Designing a nanobody against a pyridoxamine 5'-phosphate oxidase-like protein

The target is a pyridoxamine 5'-phosphate oxidase-like domain-containing protein from Lactobacillaceae.

Target sequence: MSTKENYNNILNQATHIALATETLDGHTPSVRVVNFLYFEDTPNTIYIATARDTTKVREIETNNHVSFTTLPVDGADAVRVTGATATQVNEKKPELFVAMDKKYDSFSFFDEAARANMNAYALTFPAAEVFAKGLNTITFD

Starting nanobody, numbered sequentially rather than by an antibody scheme: QLQLVESGGGLVQAGGSMRLSCAASRNIGGDIVGWHRQAPGKQRELVAKIFGDTPSSADSVKGRFTISRDNTKNTVYLQMNSLKVEDTAVYYCAALNRLRYQVYWGQGTQVTVSS

None of these binders has been made or tested, so all structures and binding effects are predictions.

What happens when the binder's third binding loop, CDR3, takes Arg100→Leu and Gln102→Ile? The variant is predicted to bind more tightly and becomes the baseline, the design that further swaps build on. The starting nanobody has no reliable placement on the target. Now Leu100 packs against target Val33 and makes a backbone hydrogen bond to target His16, which Ile102 grazes. Nonpolar side chains may suit this patch, though neither swap can be credited alone.

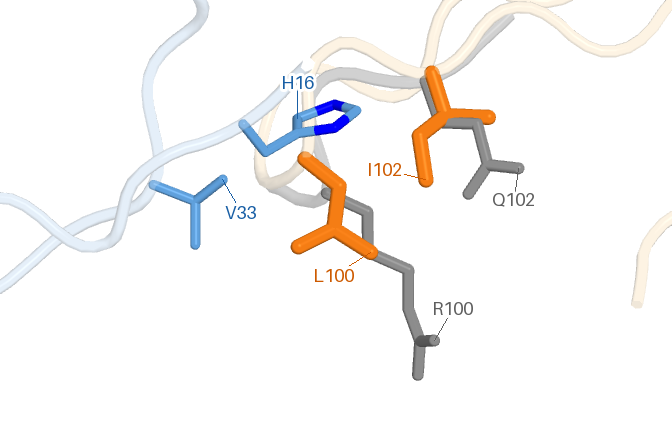
Arg100→Leu and Gln102→Ile, with old side chains in gray, new ones in orange, and target His16 and Val33 in blue. Only one of the repeated predictions is pictured each time, with dashes for its possible hydrogen bonds; only those that persist from model to model count as bonds in the text.

How does Tyr101→Asp fare between those two positions? Predicted binding is about the same, and the baseline stays. Tyr101 brushes target His16, Val33, Val34, Asn35, Ser106 and Phe110. Aspartate packs against His16 and hydrogen-bonds to it and Ser106, but binder Leu100 loses its backbone bond to His16. The gains and losses plausibly cancel.

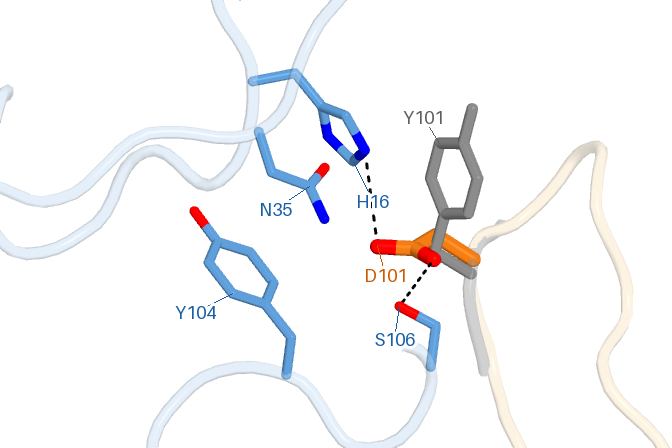
Tyr101→Asp with target His16, Asn35, Tyr104 and Ser106.

Does shortening a CDR3 side chain with Leu100→Val matter? The prediction hardly moves, so leucine remains. Valine keeps the backbone bond to target His16 but gives up the packing against target Val33, which suggests that this packing contributes little.

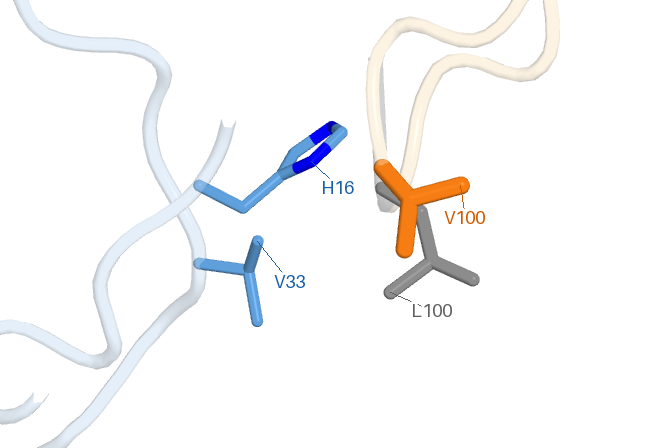
Leu100→Val beside target His16 and Val33.

What about two polar swaps, Ile32→Asn in CDR1 and Val103→Thr in CDR3? This pair is predicted to bind more weakly and is dropped. In the baseline, Ile32 rests against target Phe109, and Val103 against target Asp105, Ser106 and Phe109. The variant cannot be placed with confidence. Polar groups may be poor partners for the phenyl ring, since they shed water without gaining good hydrogen bonds.

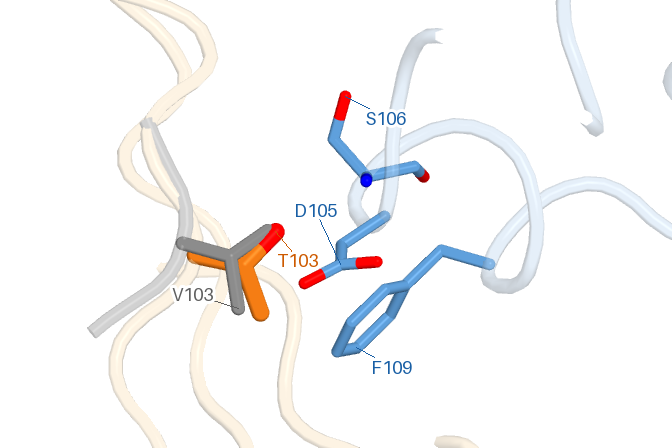
Val103→Thr with target Asp105, Ser106 and Phe109.

Suppose CDR3 receives Ala94→Trp and Tyr101→Pro: what follows? The design is predicted to bind much more weakly, leaving the baseline in place. Ala94's packing against target Phe109 and Tyr101's light contacts give way to an uncertain pose. Tryptophan could crowd Phe109, while proline restricts the backbone and could distort the loop.

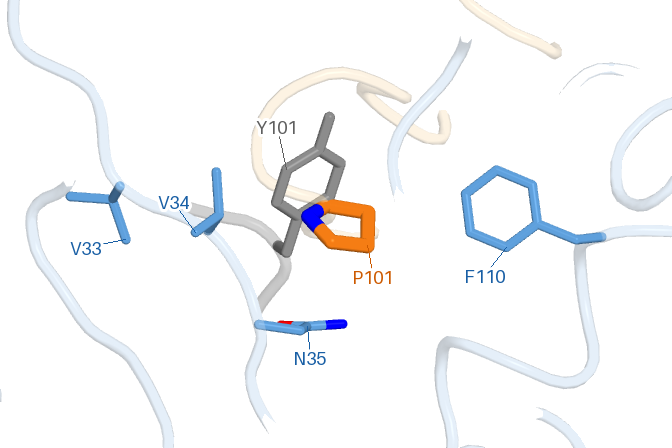
Tyr101→Pro with target Val33, Val34, Asn35 and Phe110.

What comes of the binder's Val33→Met in CDR1 together with Tyr101→Trp? The result is predicted to bind more tightly, and both swaps enter the baseline. Met33 only grazes target Phe109, as valine does. Trp101, however, packs against target Phe110, which tyrosine merely brushes. Its broader ring is the likelier explanation, although the trial does not separate the swaps.

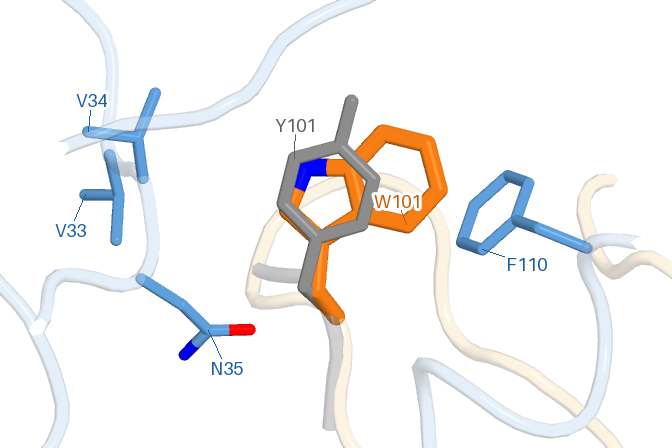
Tyr101→Trp with target Val33, Val34, Asn35 and Phe110.

How do Gly34→Leu in CDR1 and Leu100→Lys in CDR3 compare? The variant is predicted to bind far more weakly, and neither swap is kept. Gly34 lies just within reach of target Phe109, and Leu100 engages target His16 and Val33, but the variant has no dependable pose. Leucine may not fit in place of glycine, or lysine's charge may be unwelcome beside a nonpolar side chain.

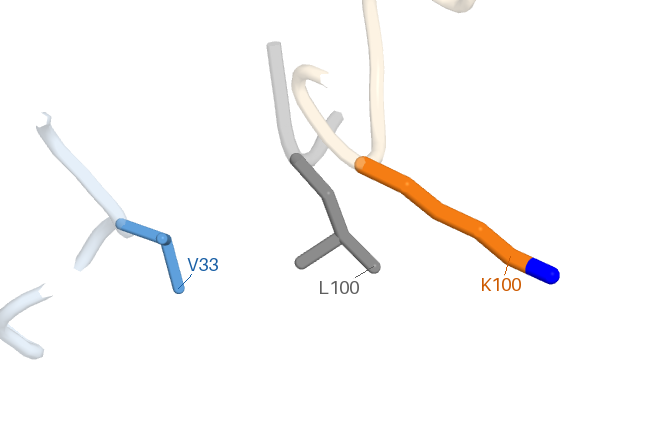
Leu100→Lys beside target Val33.

What if two side chains shrink, through Pro55→Ala in CDR2 and Trp101→Gly in CDR3? The nanobody is predicted to bind more weakly, so the baseline holds. Position 55 makes no lasting target contact either way. Gly101 only skims target Ser106, losing tryptophan's packing against target Phe110, and binder Leu100 stops packing against target Val33. The ring may therefore both supply contact and steady the loop.

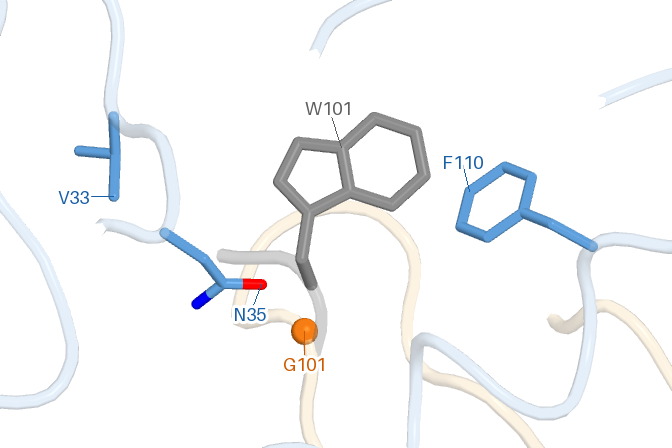
Trp101→Gly with target Val33, Asn35 and Phe110.

And what of Ile32→Val with Val103→Leu, which leave both binder positions nonpolar? This design is predicted to bind much more weakly and is set aside. Both original residues pack against target Phe109, and no convincing placement survives their replacement. Removing a carbon at 32 may leave a gap, while adding one at 103 may cause crowding. Shape seems to matter as well as hydrophobicity.

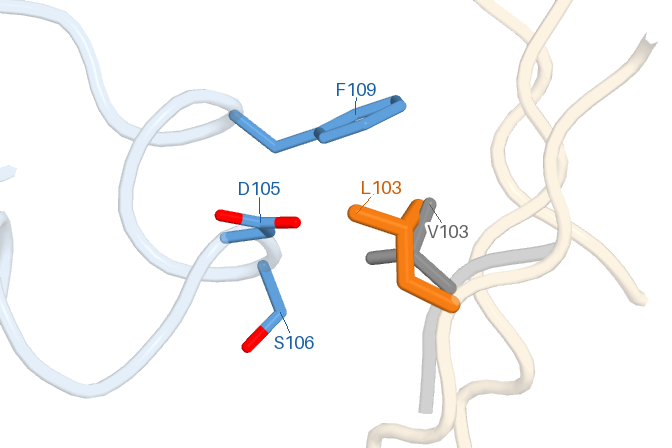
Val103→Leu with target Asp105, Ser106 and Phe109.

Does moving a side chain's branch, with Leu96→Ile in CDR3, change anything? The variant is predicted to bind more weakly, and leucine stays. Both isomers pack against target Ser106 and Phe109, so the contacts do not explain the difference.

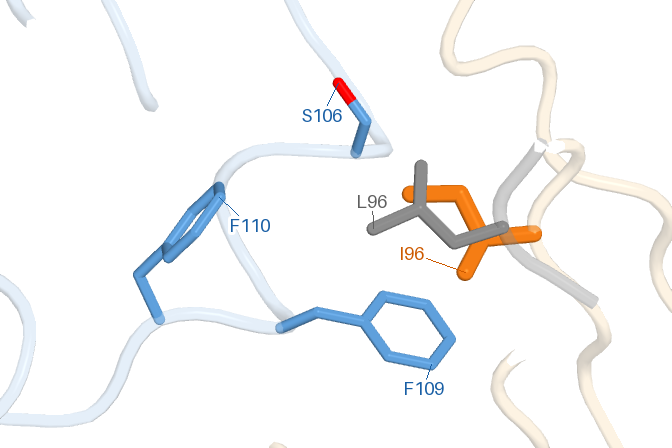
Leu96→Ile with target Ser106, Phe109 and Phe110.

What does Leu96→Ser do at the same site? The serine version is predicted to bind far more weakly and is discarded. Where leucine lies against target Ser106 and Phe109, serine yields no trustworthy pose. A small polar side chain probably cannot replace leucine's hydrocarbon surface beside the ring.

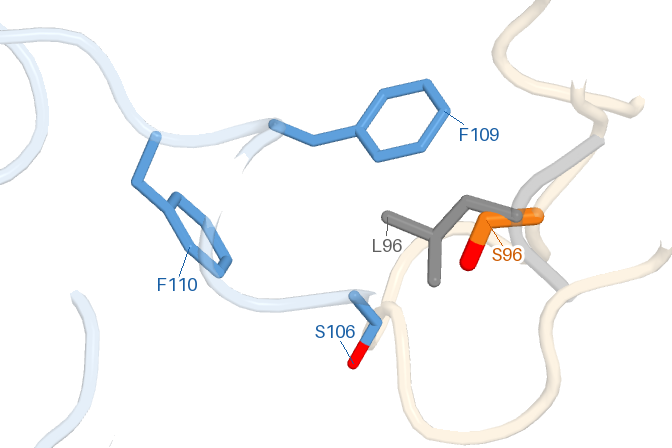
Leu96→Ser with target Ser106, Phe109 and Phe110.

How does CDR3 respond to Val103→Ala alone? The design is predicted to bind more tightly and becomes the baseline. Alanine packs only against target Ser106, giving up valine's packing with target Asp105 and Phe109. Yet binder Trp101 gains a backbone hydrogen bond to Ser106, and binder Ile102 now packs against target His16. Being smaller than valine, threonine or leucine, alanine may let the loop settle so that its neighbors fit better.

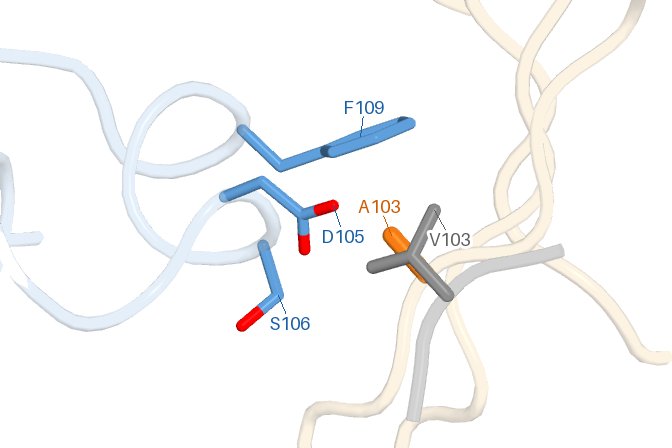
Val103→Ala with target Asp105, Ser106 and Phe109.

What is the effect of trading a ring for a charge with Phe51→Asp in CDR2? Predicted binding is essentially unchanged, and Phe51 is retained. Neither residue has a steady contact with the target, which may be why such different chemistry is tolerated.

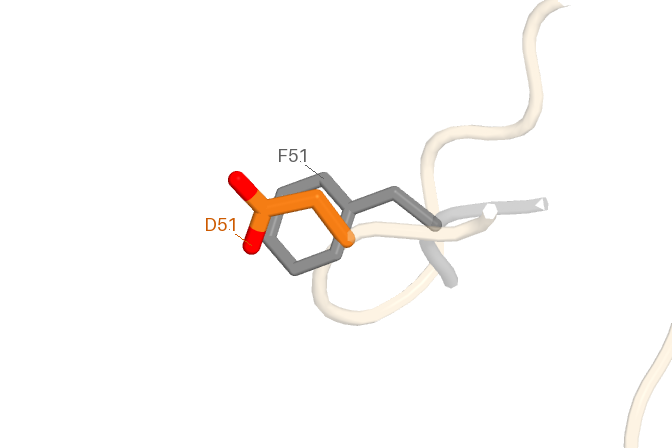
Phe51→Asp, with no target residue near enough to draw.

Where do Asp31→Tyr in CDR1 and Leu99→Arg in CDR3 lead? The pair is predicted to bind more tightly, and both join the baseline. Position 31 has no persistent target contact before or after, and Arg99 grazes target Val33 just as leucine does. Binder Trp101 does gain packing against target Asn35. An indirect effect on loop shape is possible, but the swapped residues' own contacts offer no explanation.

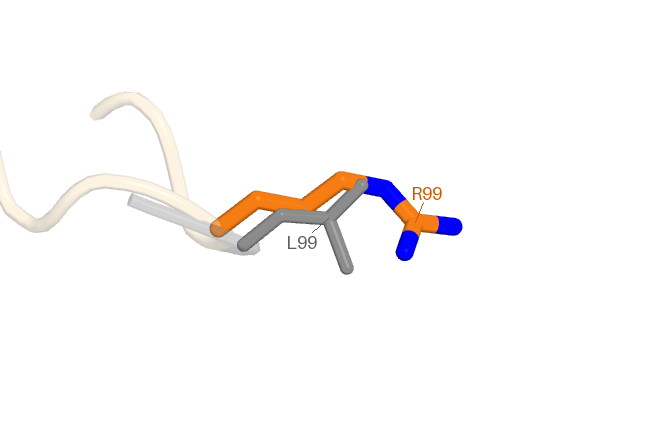
Leu99→Arg, with no target residue within drawing distance.

What results from Ile32→Leu in CDR1 and the charge reversal Lys49→Glu in CDR2? The variant is predicted to bind much more weakly and is not adopted. Leu32 preserves isoleucine's packing against target Phe109. Lys49, though, hydrogen-bonds to the backbone of Phe109, whereas glutamate only brushes that residue. Its carboxylate cannot donate a hydrogen bond as lysine does, which is a likely cause, although Leu32 may contribute.

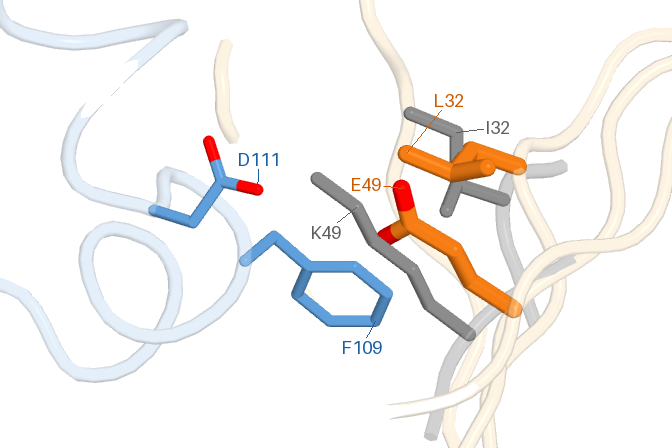
Ile32→Leu and Lys49→Glu with target Phe109 and Asp111.

How about Gly34→Val in CDR1 with Arg99→Trp in CDR3? This nanobody is predicted to bind far more weakly, so the baseline stands. Gly34 lightly touches target Phe109, as Arg99 does target Val33, and after the swaps the binder's position is uncertain. Crowding at 34 would fit the earlier leucine result, but the bulky tryptophan cannot be ruled out.

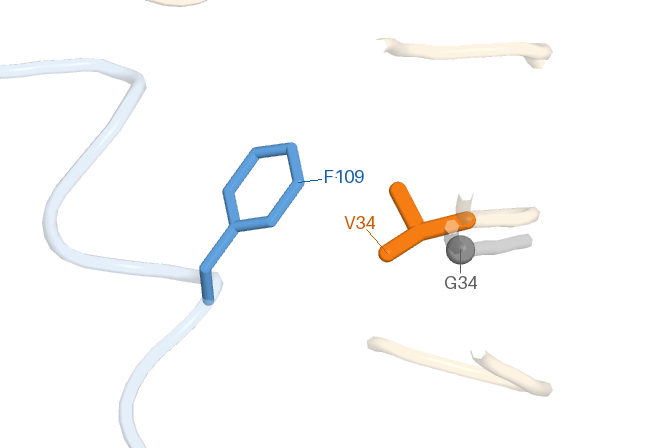
Gly34→Val beside target Phe109.

What if CDR1 gains a ring through Gly34→Phe while CDR3 exchanges one through Trp101→Val? The design is predicted to bind much more weakly, and both swaps are left behind. In the baseline, Gly34 skims target Phe109, while Trp101 packs against target Asn35, Met100, Phe107, Phe110 and Met118 and makes a backbone bond to target Ser106. The variant finds no reliable pose. Valine probably cannot span that largely nonpolar surface, and phenylalanine may collide with Phe109.

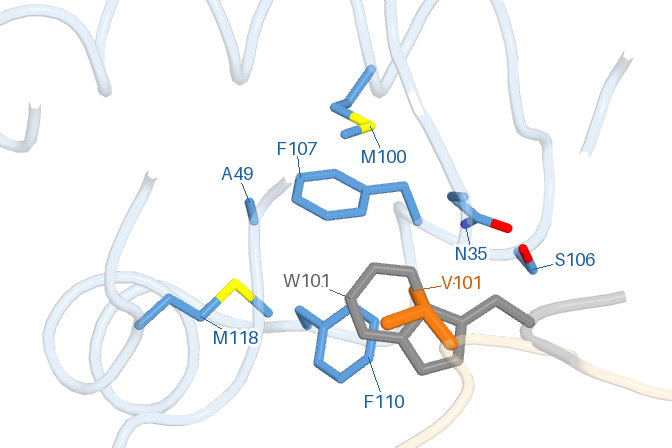
Trp101→Val with target Asn35, Ala49, Met100, Ser106, Phe107, Phe110 and Met118.

The best design overall carries Asp31→Tyr, Val33→Met, Leu99→Arg, Arg100→Leu, Tyr101→Trp, Gln102→Ile and Val103→Ala. It is predicted to bind far more tightly than the starting nanobody, with moderate confidence in the modelled interface.

Final sequence: QLQLVESGGGLVQAGGSMRLSCAASRNIGGYIMGWHRQAPGKQRELVAKIFGDTPSSADSVKGRFTISRDNTKNTVYLQMNSLKVEDTAVYYCAALNRRLWIAYWGQGTQVTVSS

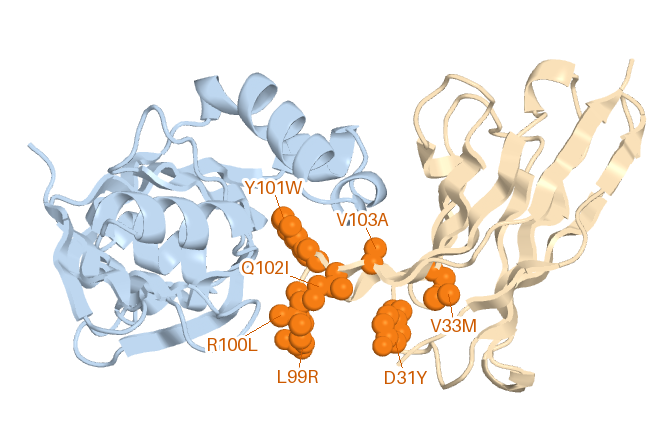
The final complex, with the target in pale blue, the binder in pale orange, and side chains that differ from the start as orange spheres.

What, then, does this target want? The predictions favor a close, mostly nonpolar fit around target Phe109, supplied by binder Ile32, Ala94 and Leu96 with framework His36 and Leu46. At 96, leucine is preferred to both isoleucine and serine. Hydrogen bonds border this fit, from binder Lys49 to the Phe109 backbone, binder His36 to target Ser108, and binder Trp105 to target Asp105.

Along CDR3, the predictions favor a large aromatic residue at 101 for the surface around target Phe110, and a small one, alanine, at 103. Leucine or valine at 100 supports the backbone bond to target His16, and Ile102 packs against the same histidine. They argue against adding bulk at binder positions 34 or 94, replacing Ile32, reversing the charge at 49, placing a positive charge at 100, or putting glycine, proline or valine at 101. Those cautions all come from paired swaps, so each is less certain than the preferences at 96 and 103.